The binder covers a patch of helix and adjoining loop where leucine, methionine and alanine side chains lie beside exposed glycine backbone, flanked by arginines. This surface belongs to the target, an HPr family phosphocarrier protein from Actinomycetota.

Target sequence: ATGVADPHADERELRGGDAVERSAVLVNASGLHARPAAELVTRASRFQADVTVNGVDAKSLLRIMGLGLGIGSTVSLMATGPDAQQAVDDLVELIEGGFGEGVAAPQG

The starting design is a helical minibinder of 87 residues that meets the patch with its second and third helices.

Starting sequence: QEEEDEDEEEEELEREIKRLYRRIMRLIRELLEEGEEDEDAEMLRHVYRIVRKLAKGEYSPDELEEIYFIFKMLLRELRELFREKRR

Nothing here has been measured: structures and effects on binding are all computed.

What happens with Val51Pro + Leu74Val + Leu78Ile? Predicted affinity falls sharply, and no reliable complex emerges. In the starting binder's third helix, Leu74 rests against target Leu61, Leu62 and Met65, and Leu78 against target Leu62. Beta-branched replacements may fit there poorly, while proline may distort the second helix, even though Val51 makes no lasting target contact.

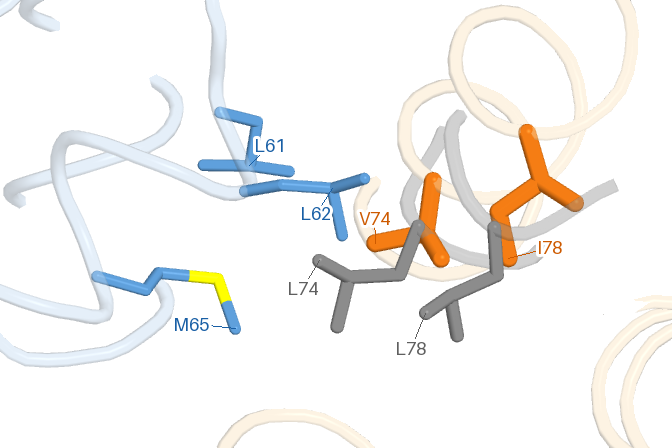
Leu74Val + Leu78Ile beside target Leu61, Leu62 and Met65, with old side chains gray, new ones orange and target residues blue. These views use one predicted model apiece and draw its polar contacts as dashes; a bond that most other predictions lack is treated as absent in the text.

How does Val47Met + Ile50Val + Leu78Phe compare with the start? It underperforms in silico. The binder's Met47 adds target Gly66 to its contacts and Phe78 keeps target Leu62, but Val50 only grazes target Met65, which isoleucine covered. Elsewhere, binder His46 gains a backbone hydrogen bond and Met43 loses target Arg63. Thinner packing at position 50 may contribute to the decline.

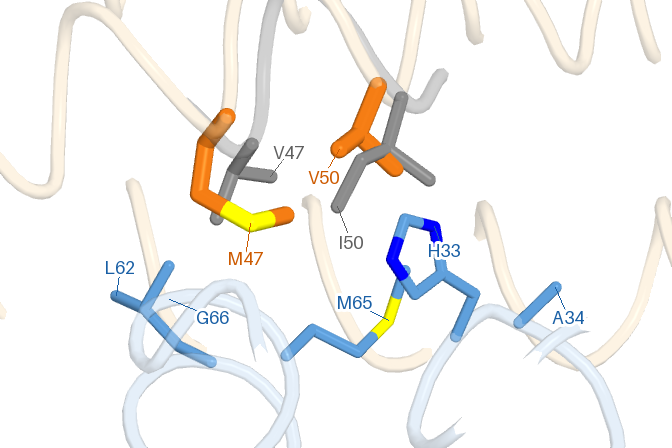
Val47Met + Ile50Val near target His33, Leu62, Met65 and Gly66.

What would you expect of Asp40Glu + Met43Tyr + Leu78Val? Predicted affinity falls far below that of the start, and the binder's placement becomes uncertain. Originally, its Asp40 forms a salt bridge with target Arg63, while Met43 and Leu78 both touch target Leu62. A rigid ring and a shortened side chain may enclose that leucine badly.

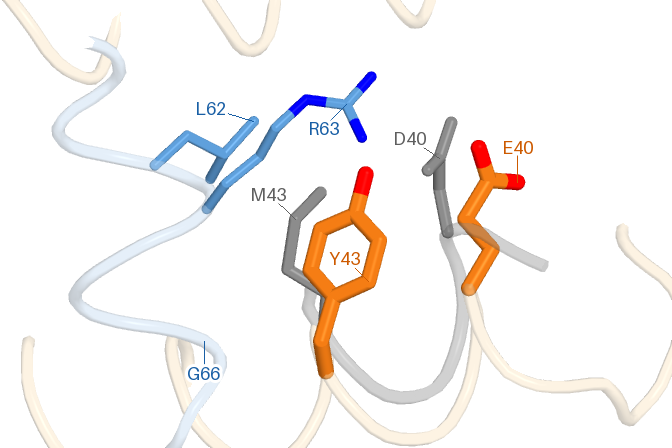
Asp40Glu + Met43Tyr near target Leu62, Arg63 and Gly66.

Where does Glu4Asp + His46Asn take the design? Predicted affinity rises, and this variant becomes the current lead. In the second helix, His46 simply lay against target Gly66, whereas Asn46 hydrogen-bonds to its backbone and also touches target Gly68. Glycine leaves the main chain accessible, which suits a small amide. Binder position 4 has no lasting target contact, so Asn46 is the likelier cause, though it is not tested alone.

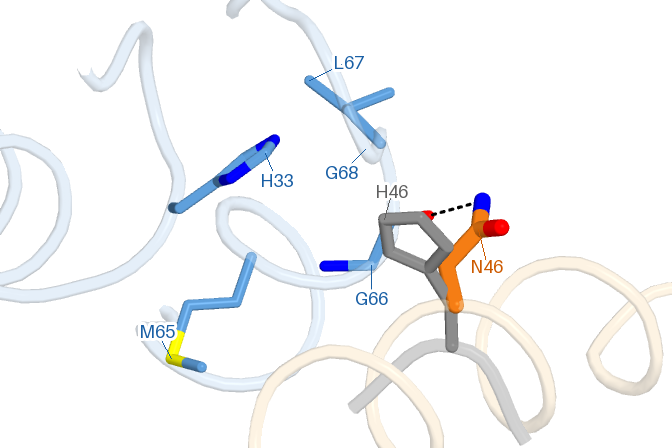
His46Asn beside target Met65, Gly66, Leu67 and Gly68.

How does the current lead respond to Asn46Gly + Ile50Val + Glu66Lys? Predicted affinity falls steeply. Binder Gly46 gives up the hydrogen bond and its other contacts, although Val50 still reaches target Met65. In the third helix, Glu66 lay against target Arg35, which lysine hardly meets. Charge repulsion and a floppier helix may compound the lost bond.

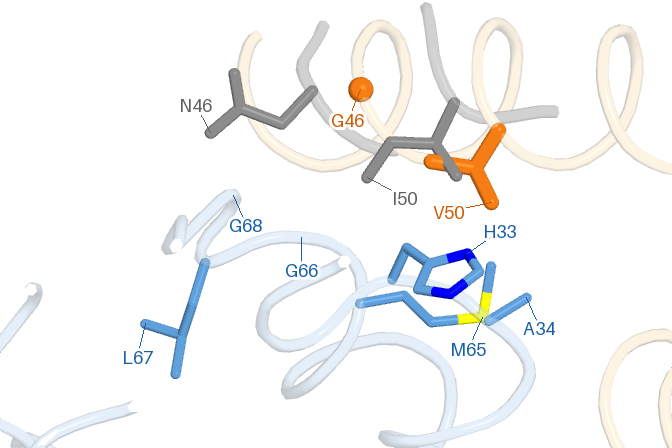
Asn46Gly + Ile50Val near target Ala34, Met65, Gly66 and Gly68.

What comes of Val51Ala + Glu66Gln + Leu81Phe? Predicted affinity is about unchanged, so the current lead stays. Binder Phe81 settles onto target Leu62, which leucine only brushed, and Ile50 gains target Ala34. Meanwhile Gln66 eases off target Arg35, Ala51 loses a faint contact and Asp40 loses its salt bridge. These shifts may cancel.

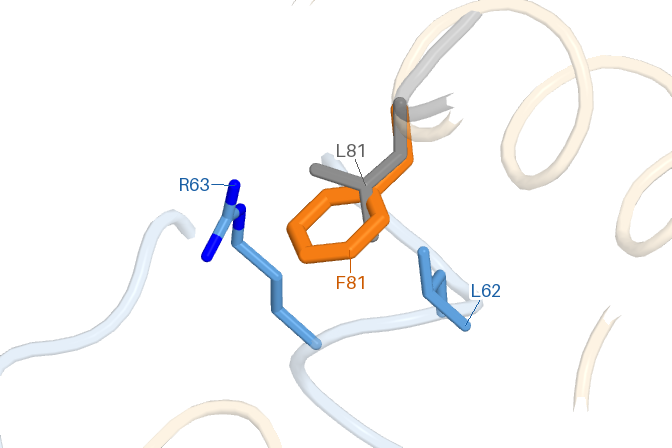
Leu81Phe beside target Leu62 and Arg63.

And Asp40Trp + Leu74Tyr + Glu77His? This variant underperforms badly in silico, with no dependable docking. In the current lead's third helix, Glu77 hydrogen-bonds to target Ser60 and the backbone of target Leu61 and Leu62. A carboxylate suits the free backbone amides at the start of a helix, and histidine is probably a poor substitute. Tyr74 may also crowd the hydrophobic center, and Trp40 cannot form a salt bridge.

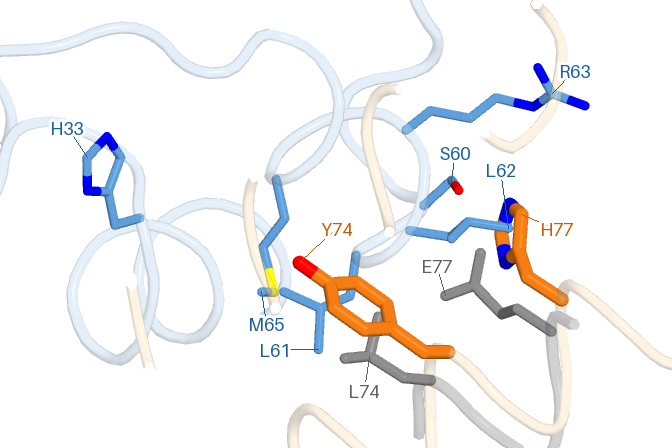
Leu74Tyr + Glu77His overlaid on the earlier pose, near target Ser60, Leu61, Leu62 and Met65.

What does Leu54Ala + Glu66Gln + Phe69Ala do? It outperforms the current lead in silico, and all three edits carry forward. Yet contact diminishes: binder Ala54 and Gln66 only skim target Ala34 and Arg35, respectively, and Ala69 loses a light touch on target Ala38. The contacts do not explain the gain, though alanine's preference for helices could play a part.

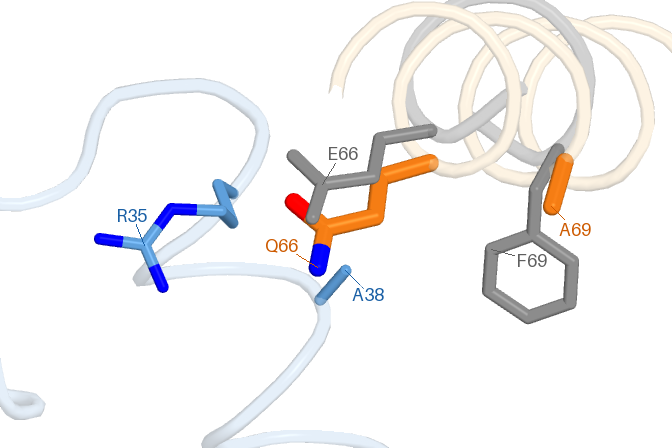
Glu66Gln + Phe69Ala beside target Arg35 and Ala38.

How does Val47Ile + Val51Pro fare? Predicted affinity falls a long way. Binder Ile47 retains target Leu62 and Met65 and adds Gly66, while Pro51 loses only a glancing contact with that methionine. The likelier problem is proline itself, which lacks the backbone hydrogen needed in the middle of a helix.

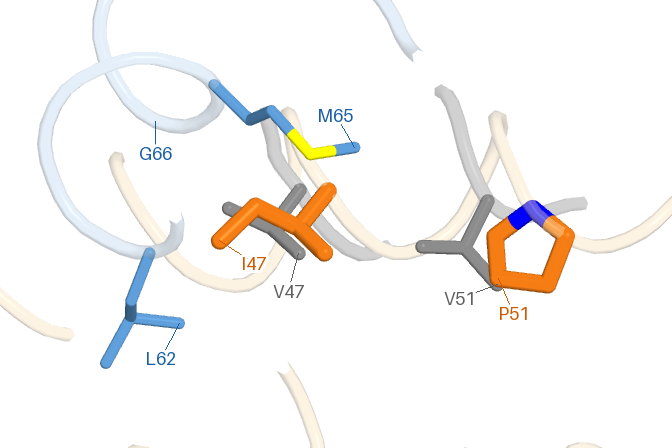
Val47Ile + Val51Pro near target Leu62, Met65 and Gly66.

What follows from Met43Ile + Arg49Glu + Leu78Gln? The variant underperforms heavily in silico and cannot be placed with confidence. In the current lead, Met43 spans target Leu62, Arg63 and Gly66, Leu78 also meets that leucine, and Arg49 just reaches target Gly68. Branched isoleucine and polar glutamine may spoil the cover over target Leu62, though the charge reversal could matter too.

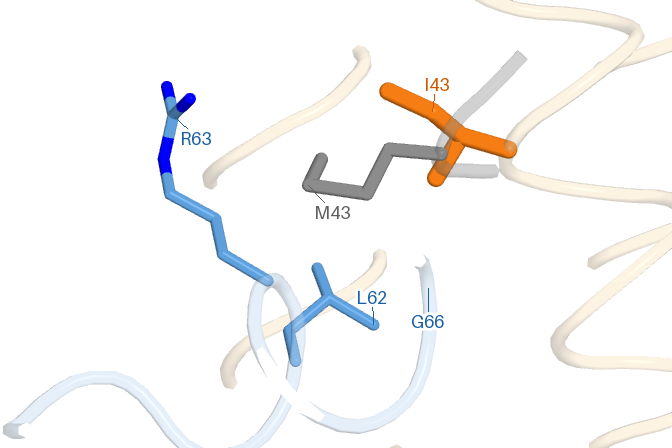
Met43Ile beside target Leu62, Arg63 and Gly66.

What about Arg23Gln + Met73Gln? Predicted affinity holds roughly level, and neither edit is kept. Binder position 23, in the first helix, stays clear of the target, while Gln73 leans on target Leu61 as methionine did. That contact apparently tolerates a polar tip on a side chain of similar length.

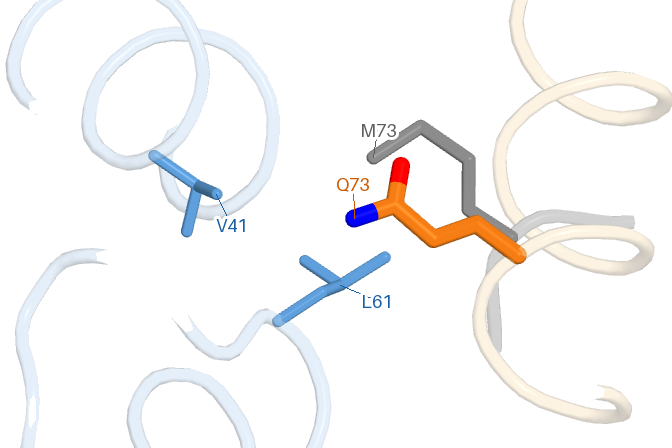
Met73Gln beside target Val41 and Leu61.

Where does Asn46Asp + Arg49Phe + Gln66Asn land? Predicted affinity falls greatly. Binder Asp46 still touches target Gly66 but loses the hydrogen bond and the contact with target Gly68. Phe49 leaves that loop too, while Asn66 sits more closely against target Arg35. Asparagine can donate a hydrogen bond to a backbone carbonyl and charged aspartate cannot, which may explain part of the loss.

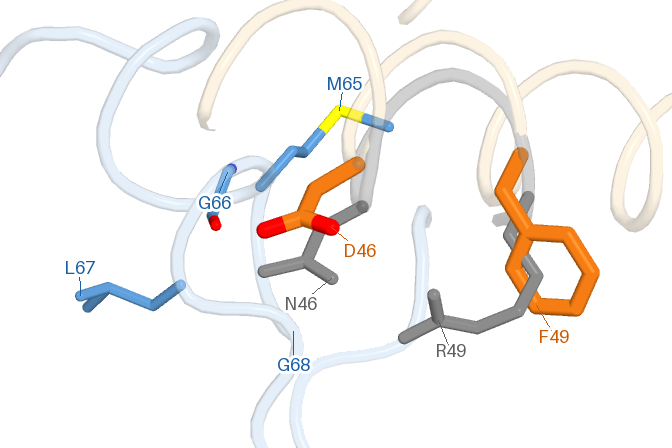
Asn46Asp + Arg49Phe near target Met65, Gly66, Leu67 and Gly68.

What is the effect of Val51Ser + Ala54Ile? In silico, it underperforms the current lead. Binder Ile54 restores packing against target Ala34, and Ser51 grazes target Met65 as valine did, so lost contact is no explanation. Serine may weaken the second helix, or bulk at position 54 may be unwelcome.

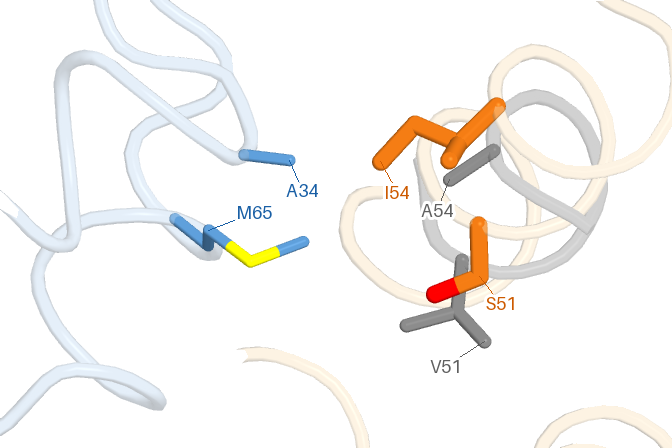
Val51Ser + Ala54Ile near target Ala34 and Met65.

How about Lys18Arg + Glu37Gly? Predicted affinity scarcely moves, and the current lead stands. These binder positions, in the first helix and a loop, have no persistent target contact before or after, which fits the result.

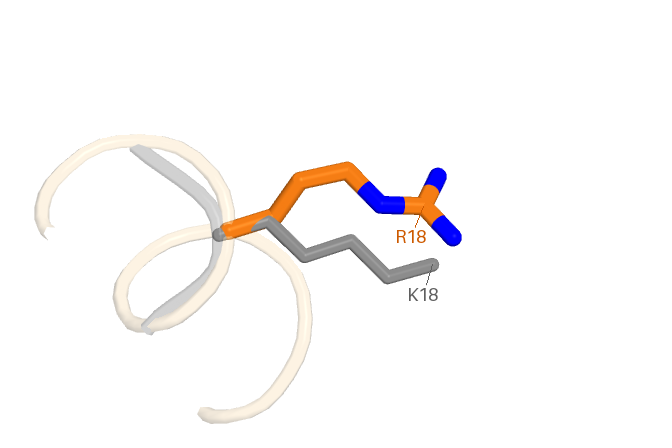
Lys18Arg, with the old binder overlaid on the new pose and no target residue close enough to draw.

What do you make of Val47Ala + Gln66Tyr + Glu77Ile? Predicted affinity falls drastically, leaving no trustworthy arrangement of the complex. Isoleucine cannot reproduce the hydrogen bonds from binder Glu77 to target Ser60, Leu61 and Leu62, and Ala47 offers less surface to target Leu62 and Met65. Either could be responsible, as could the bulky Tyr66, which replaces a glutamine that brushed target Arg35.

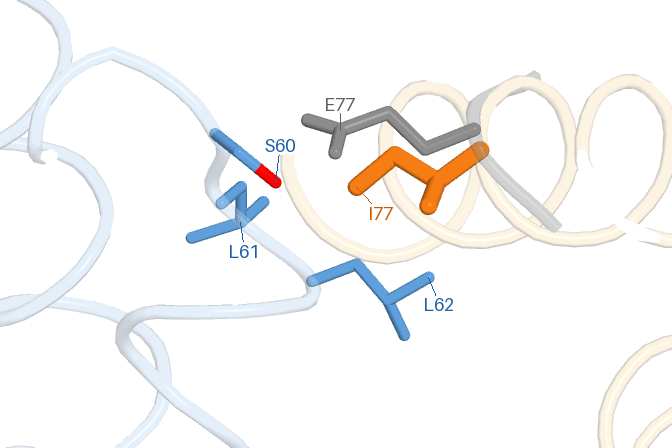
Glu77Ile overlaid on the earlier pose, beside target Ser60, Leu61 and Leu62.

How does Val51Ala + Met73Gln turn out? It roughly matches the current lead in silico and is not adopted. Binder Gln73 again keeps target Leu61, Ala51 stays at the fringe of target Met65, and Ile67 picks up target Arg35. Tolerance of alanine suggests that any harm from proline or serine at position 51 involves more than size.

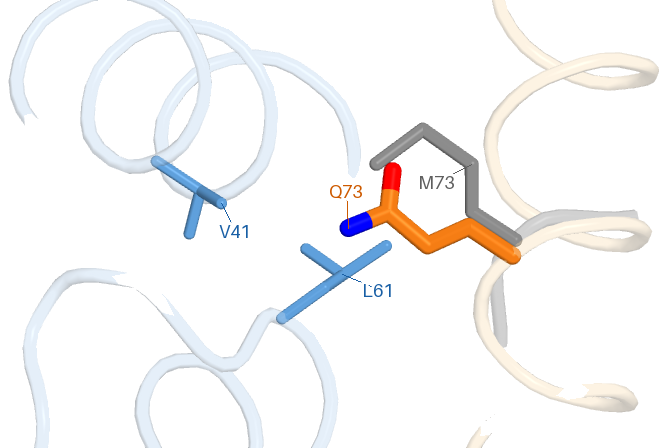
Met73Gln with target Val41 and Leu61.

What results from Val47Ala + Ile50Ala + Leu81Lys? Predicted affinity falls. Binder Val47 and Ile50 together covered target His33, Leu62 and Met65, whereas the alanines make only faint contacts. Lys81 drifts off the target, though binder Lys53 gains target His33. Reduced burial of target Met65 is a plausible cause.

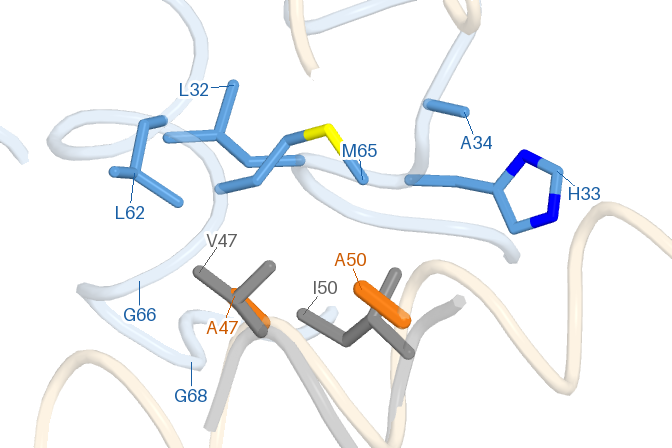
Val47Ala + Ile50Ala near target His33, Leu62, Met65 and Gly66.

And what of Glu3Asn + Glu58Leu + Pro61Leu? Predicted affinity stays much the same, and the edits are dropped. These binder positions lie in loops and at the start of the third helix, and neither the old nor the new residues engage the target steadily.

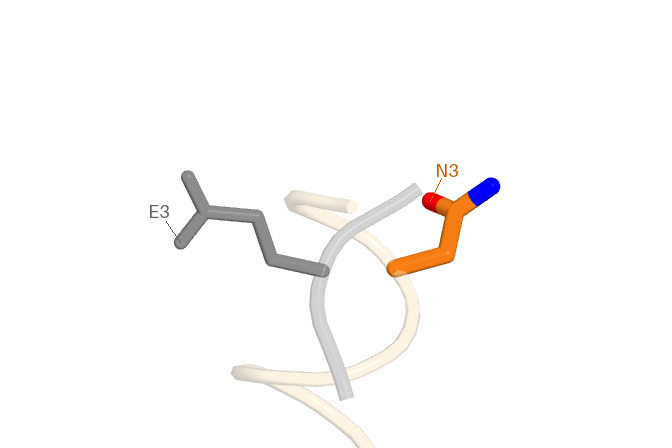
Glu3Asn, with the old binder overlaid on the new pose and no target residue near enough to show.

The best design overall carries Glu4Asp + His46Asn + Leu54Ala + Glu66Gln + Phe69Ala. It outperforms the start in silico, and its interface is modelled with confidence.

Final sequence: QEEDDEDEEEEELEREIKRLYRRIMRLIRELLEEGEEDEDAEMLRNVYRIVRKAAKGEYSPDELEQIYAIFKMLLRELRELFREKRR

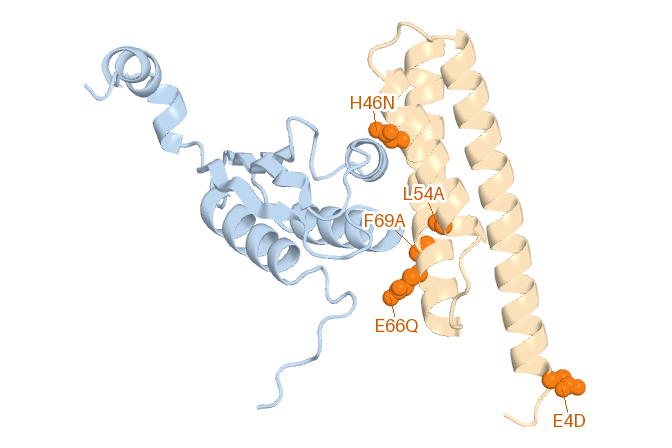
The final complex, with the target pale blue, the binder pale orange and side chains that differ from the start as orange spheres.

So what does this target want? The predictions favor hydrophobic cover over target Leu61, Leu62 and Met65, supplied by binder Met43, Val47, Ile50, Leu74 and Leu78, with methionine or glutamine at position 73. Binder Ile70, never edited, covers target Ala34, Arg35 and Ala38. Around this center they favor polar groups matched to exposed backbone: the amide of binder Asn46 at target Gly66, and the carboxylate of binder Glu77 at target Ser60 and the helix that follows it. At the binder's rim, Ala54, Gln66 and Ala69 are favored as a set, despite making less contact.

Because the edits come in groups, blame for any single one is an inference. With that caution, the predictions argue against proline in the binder's second helix, replacing Asn46 or Glu77, and shrinking the central hydrophobic side chains or making them polar.